A nanobody against a DUF2703 protein, mutant by mutant

The starting design is a nanobody that rests against a largely helical face of a DUF2703 domain-containing protein from Methanofollis, using both its CDR loops and its framework.

Target sequence: MKERFTVLWRRTGRSPCPYRSSDTDRSLPDLLREIVPLLKENGVSVEVTVETVDEGAGVWFNGAPLADLIDEAAGAQRYCTGPSRMEELGRPECAYEEEVRSGYVVPEIIFRKAVLLALED

Starting nanobody: EVQLVESGGGLVQPGRSLTLSCAASGFTISSRIMGWYRQAPGKQRELVAAILGSLDLYADSVKGRFTISRDNAKNSIYLQMNSLRPEDTALYYCARINSGSKNPGNEVWGQGTQVTVSS

Predicted complex (target, then binder):
Amino acid sequence: MKERFTVLWRRTGRSPCPYRSSDTDRSLPDLLREIVPLLKENGVSVEVTVETVDEGAGVWFNGAPLADLIDEAAGAQRYCTGPSRMEELGRPECAYEEEVRSGYVVPEIIFRKAVLLALED
Amino acid sequence: EVQLVESGGGLVQPGRSLTLSCAASGFTISSRIMGWYRQAPGKQRELVAAILGSLDLYADSVKGRFTISRDNAKNSIYLQMNSLRPEDTALYYCARINSGSKNPGNEVWGQGTQVTVSS
Repeated sequence: MKERFTVLWRRTGRSPCPYRSSDTDRSLPDLLREIVPLLKENGVSVEVTVETVDEGAGVWFNGAPLADLIDEAAGAQRYCTGPSRMEELGRPECAYEEEVRSGYVVPEIIFRKAVLLALED
Repeated sequence: EVQLVESGGGLVQPGRSLTLSCAASGFTISSRIMGWYRQAPGKQRELVAAILGSLDLYADSVKGRFTISRDNAKNSIYLQMNSLRPEDTALYYCARINSGSKNPGNEVWGQGTQVTVSS
């Protein structure tokens, strides 16, 4: 397990973070308020940086784009960000899959898995 | 040969507890993301809990009731399930969770152990 966890959030103006959970209705910053103390208790140093930019907004964990970590956390299957229970209906593909590539709204467990993926050696 | 073998499933009454075990062979779990998934009839498989080192995570539906743990000496992970509910009824799978960007076929799955919560 890596000893460091960095979060870089590049935002336009004062816009709120676009990432939020679909099932617990928590923003990513609210979720990180829970996760960061747990990481520190496990000997992981944490650094969170927020930058205001004109373009190139996004979120990175340990230098990896969060969008990529979310895709990885969902596995080989493409994850739908429409009605949060599309994968529960047993469909091999979601109605929104081709339209919702960035995936800002996902089940909370996917964000948590993305943190673990960023920390795996 | 890489293998995961689950045990500990069964039929229990609501409110009771079970402990699931998963023994790994053919690889060392100590630096891997390991997890428990479950699949209820007619549902997709869902991640229930995962562990990396001493860092654990849980699905919201099981937080406070389930605990994942790891024993590196036995090369095993466990799932302690307390306050079981009928909606926890599922086939539970142990898995090595794949870091898919580099090795997309690297996930390892057990055959599953059935947990049935019914009065």

The structures are computed, and so is every verdict on whether a replacement helps, hurts or preserves binding. Numbering runs sequentially along each chain, not by an antibody scheme.

The nanobody's I33, L52, L55 and L57 gather around target L116 in a hydrophobic cluster. Its Y37 hydrogen-bonds to target K113, which binder L47 and I97 also lean against. Each mutant is compared with the working design, the best so far.

We begin with S31->R in CDR1 and N98->D in CDR3, whose original residues graze target E120 and L117, respectively. The mutant is predicted to bind far worse. It has no reliable pose, so contacts cannot explain why.

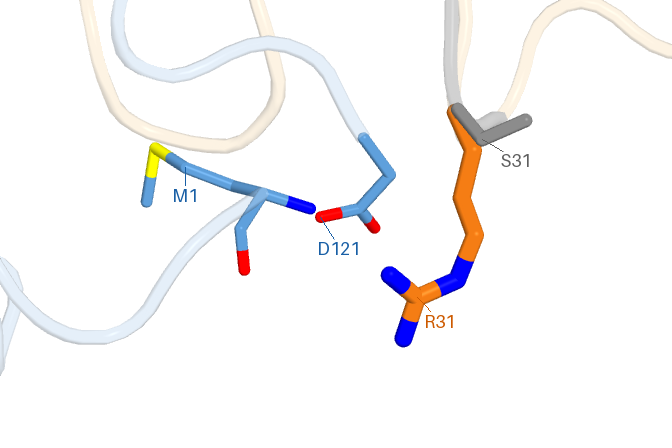
S31->R overlaid on the earlier pose near target M1 and D121, with the old side chain gray, the new one orange and target residues blue. These views use one predicted model apiece and draw its polar contacts as dashes; the text goes by what most predictions agree on, which may be fewer bonds.

L55->E and L57->E replace CDR2 leucines, the first lying against target M1, L39 and L116, the second against I109, R112 and L116. This is predicted to be strongly deleterious, with no dependable placement. Burying negative charges in a greasy patch is probably too costly.

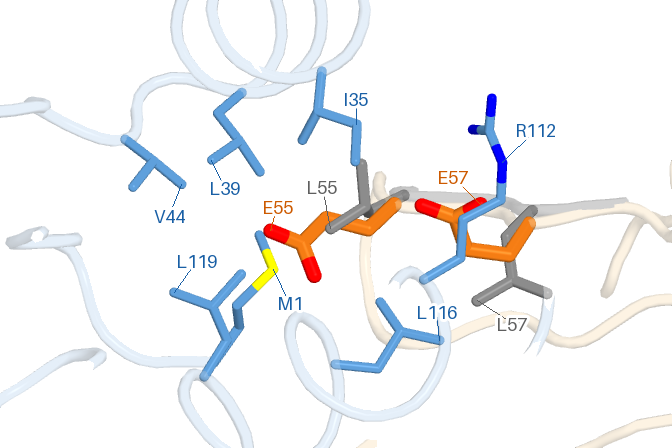
L55->E and L57->E overlaid on the earlier pose among target M1, L39, R112 and L116.

R32->S changes a CDR1 residue that brushes target E120, while L57->Q revisits the leucine beside target L116. Predicted binding is far worse and the pose uncertain. Position 57 may dislike even uncharged polar groups, though losing the arginine could also matter.

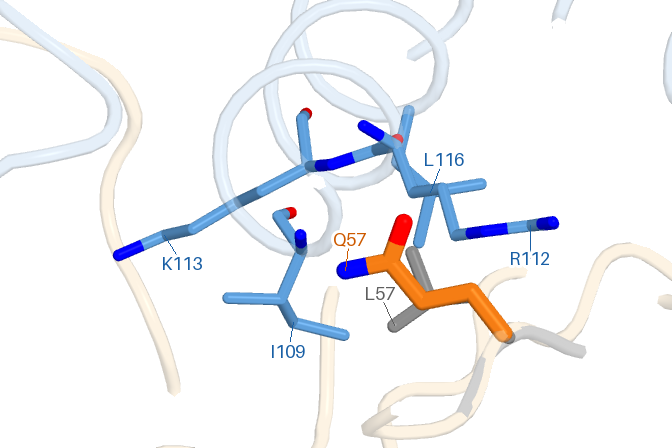
L57->Q overlaid on the earlier pose beside target I109, R112, K113 and L116.

A59->S and S101->G alter residues in faint contact with target I109 and E72, respectively. The pair is predicted to be neutral and is not kept. Both contacts stay faint, suggesting that little rests on them.

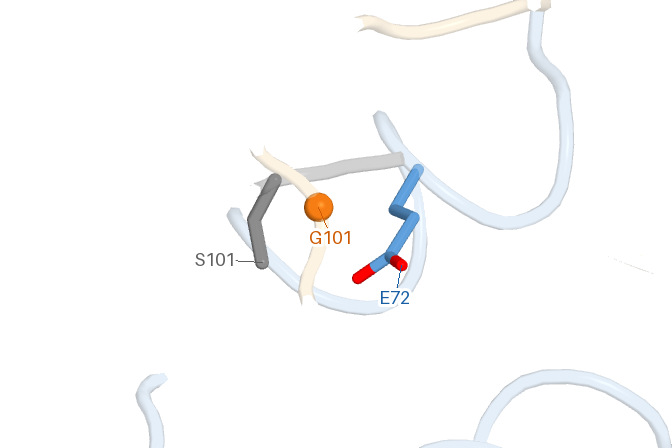
S101->G beside target E72.

Next come I33->L and G100->L. The isoleucine sits against target L116, L117 and E120, with a backbone hydrogen bond to E120, and the glycine's backbone bonds to target E72. The mutant is predicted to bind much worse and cannot be placed reliably. Altered packing or lost loop flexibility could be responsible.

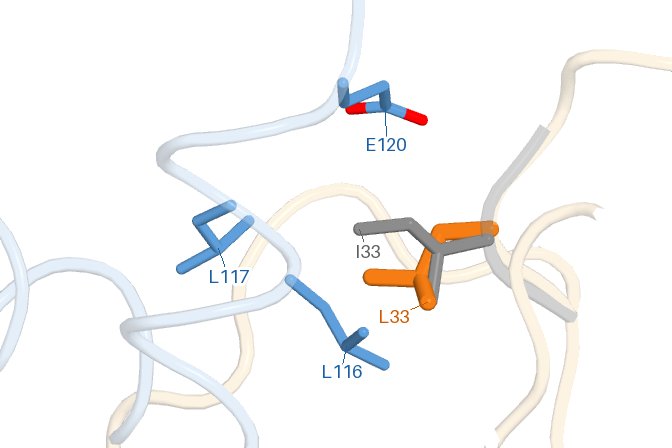
I33->L overlaid on the earlier pose near target L116, L117 and E120.

R32->S returns with N98->Q, at positions that skim target E120 and L117. The combination is predicted to be strongly deleterious, again without a trustworthy pose. Both mutants lacking binder R32 fare badly, hinting at a useful charge near target E120, but neither isolates it.

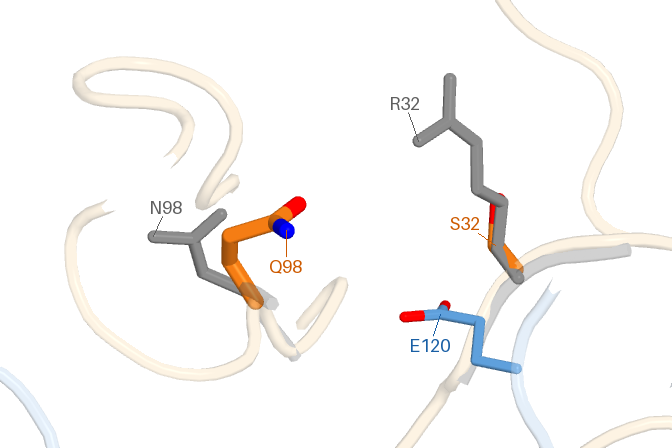
N98->Q and R32->S overlaid on the earlier pose near target E120.

L57->F and N98->G replace the leucine against target I109, R112 and L116 and the asparagine grazing target L117. This mutant is predicted to bind far better and becomes the working design. Binder F57 keeps target R112 and L116 and trades I109 for I35 and V115, while binder G98 only brushes target E72 and L117. The ring plausibly fills the hydrophobic space more completely, though glycine may also help CDR3 settle.

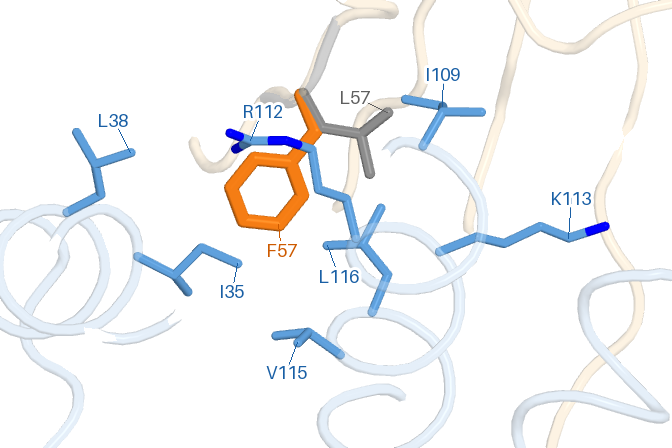
L57->F among target I35, I109, R112, V115 and L116.

In CDR3, I97->W and G98->F replace an isoleucine resting on target K113 and the new glycine near target E72 and L117. The pair is predicted to be strongly deleterious. The tryptophan lies against target E72, K113 and L117, and the phenylalanine hardly reaches E72 and E120. Despite the wider contact, adjacent bulky rings may strain the loop.

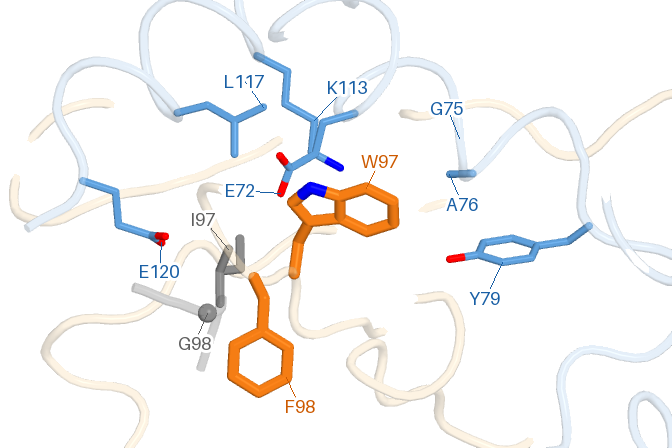
I97->W and G98->F near target E72, K113, L117 and E120.

L52->Y changes a CDR2 residue set against target M1, L116, L119 and E120, and N106->Y a CDR3 residue with no lasting contact. The mutant is predicted to bind better, and both replacements carry forward. Binder Y52 retains that packing and hydrogen-bonds to the backbone of target M1 and D121, while binder Y106 grazes target E120. Elsewhere, binder S99 gains bonds to target E72 and E120, binder I33 loses its backbone bond, and binder L55 leaves target M1. Tyrosine seems suited to the patch's polar rim, although the credit cannot be divided.

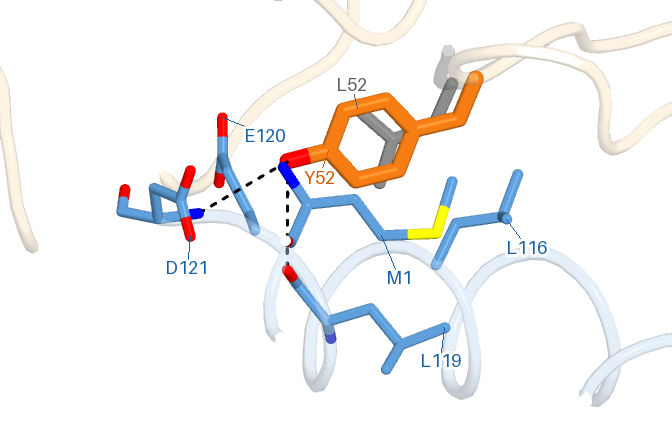
L52->Y among target M1, L116, L119, E120 and D121.

S54->Y and I97->K replace a serine that hydrogen-bonds to target N42 and the isoleucine on target K113. Predicted binding falls sharply, and no convincing pose emerges. The new lysine may repel target K113, or the tyrosine may be too large for its site.

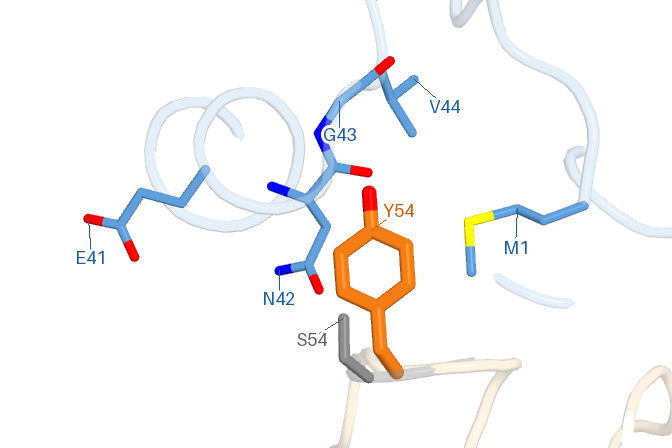
S54->Y overlaid on the earlier pose near target M1, E41, N42 and V44.

D56->A in CDR2 and P104->N in CDR3 change residues without persistent target contacts. They are predicted to be beneficial and join the working design. Neither new residue engages the target steadily, but binder F57 settles against target V115 again, and a hydrogen bond from binder S99 moves from target E72 to E120. The effect may be indirect, through loop shape.

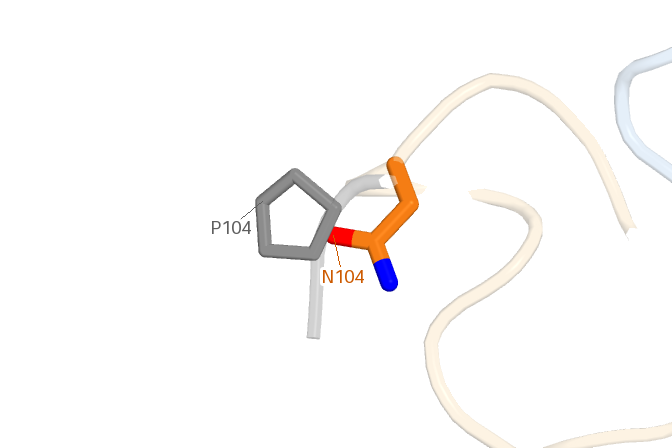
P104->N with the old binder overlaid on the new pose and no target residue near enough to draw.

Y58->N and I97->L alter a tyrosine skimming target I109 and R112 and the isoleucine on target K113. The mutant is predicted to be neutral and is set aside. Those contacts persist, although the pose shifts, separating binder F57 from target V115 and breaking binder K63's salt bridge to target E108. Leucine appears an adequate partner for the lysine's hydrocarbon stem.

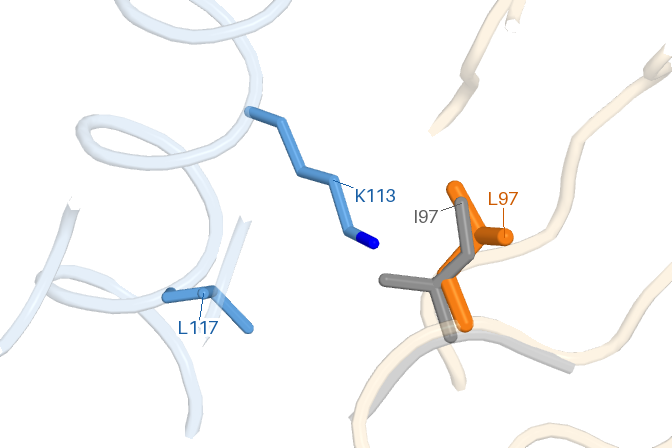
I97->L beside target K113 and L117.

S54->A and G98->A replace the serine bonded to target N42 and the glycine now brushing target L117 and E120. Predicted binding is about the same, so the working design stands. Both alanines make only light contact, and binder S99 and S101 form bonds to target E72. The serine's hydrogen bond seems dispensable, or is compensated.

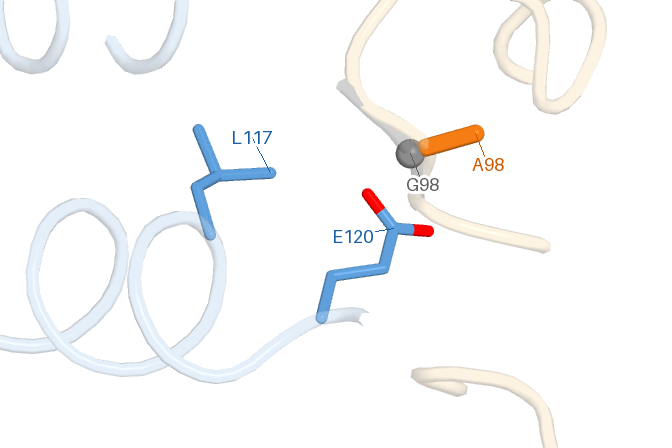
G98->A beside target L117 and E120.

S54->G and Y58->G remove the side chains that bond to target N42 and graze target I109 and R112. This too is predicted to be neutral and is not adopted. The glycines just reach target N42 and I109, while binder F57 loses target I35 and V115. That cautions against treating any one modelled contact as essential.

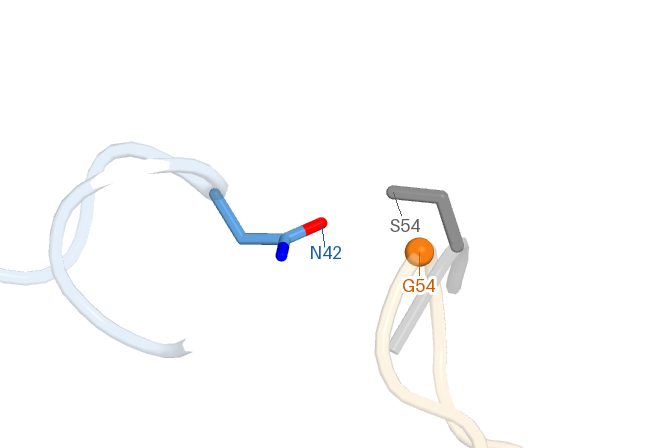
S54->G beside target N42.

A50->L changes a CDR2 alanine lightly touching target L116, and Y106->H a tyrosine now without a stable contact. The mutant is predicted to bind worse. Binder L50 presses on target K113 and L116, the histidine stays unengaged, and CDR2 loses hydrogen bonds to target N42 and D121. The added bulk may nudge the loop out of position.

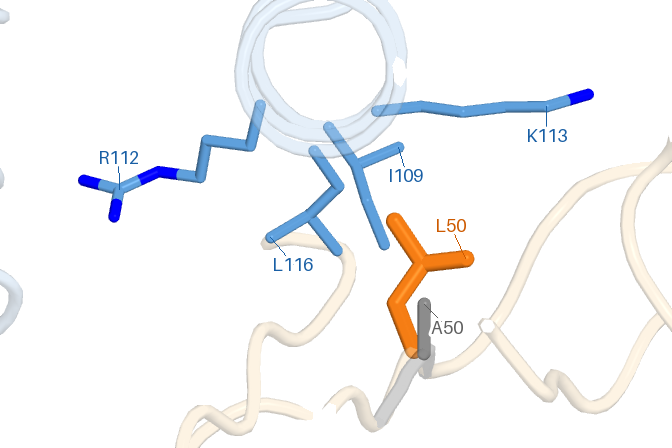
A50->L among target I109, R112, K113 and L116.

I33->L and Y106->Q replace the isoleucine against target L116, L117 and E120 and that same tyrosine. They are predicted to be strongly deleterious. The leucine keeps target L116 and L117 but loses E120, as does binder S99's side chain, and the glutamine finds no steady partner. Both mutants carrying I33->L do poorly, suggesting that isoleucine's shape matters, though a role for binder Y106 cannot be excluded.

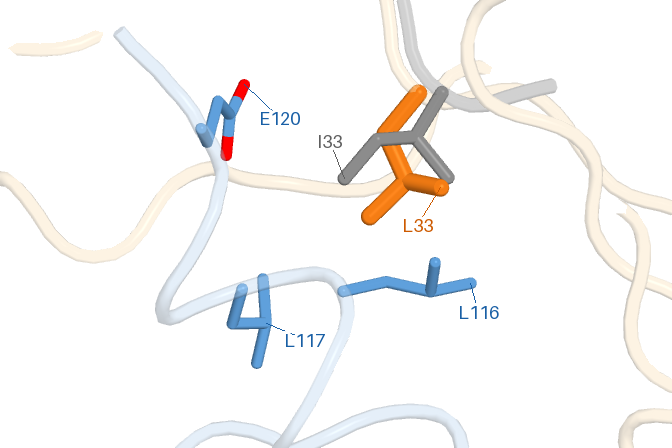
I33->L beside target L116, L117 and E120.

The best design overall carries L52->Y, D56->A, L57->F, N98->G, P104->N and N106->Y. It is predicted to bind far better than the start, with a confidently modelled interface.

Final nanobody: EVQLVESGGGLVQPGRSLTLSCAASGFTISSRIMGWYRQAPGKQRELVAAIYGSLAFYADSVKGRFTISRDNAKNSIYLQMNSLRPEDTALYYCARIGSGSKNNGYEVWGQGTQVTVSS

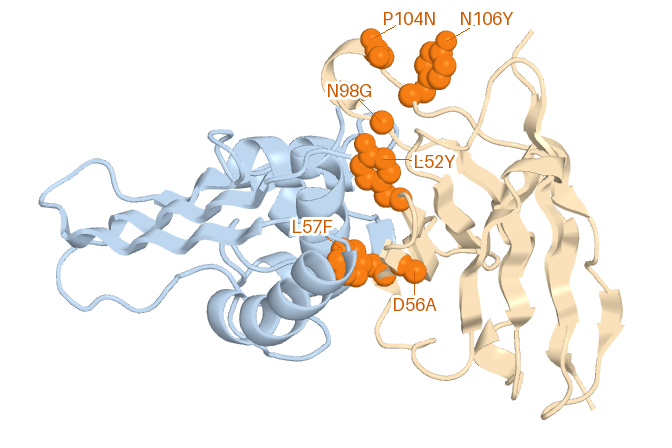
The final complex, with the target pale blue, the binder pale orange and side chains that differ from the start as orange spheres.

Against this target, the predictions favor a closely fitted hydrophobic cover over L116 and its neighbors. On the binder, that means isoleucine at 33, leucine at 55, phenylalanine at 57 and a tyrosine at 52 that can also bond to the target's backbone. Target K113 is held by binder Y37, L47, a medium aliphatic residue at 97 and a salt bridge from binder E107. Small residues suit binder positions 50, 54 and 98, while 58 is tolerant.

Because replacements came in pairs, these preferences are inferences. The predictions argue against charged or polar side chains in the hydrophobic cluster, lysine at binder 97, and large rings at 97 and 98 together. They also favor leaving binder R32 and I33 alone, even when a swap looks as mild as isoleucine to leucine.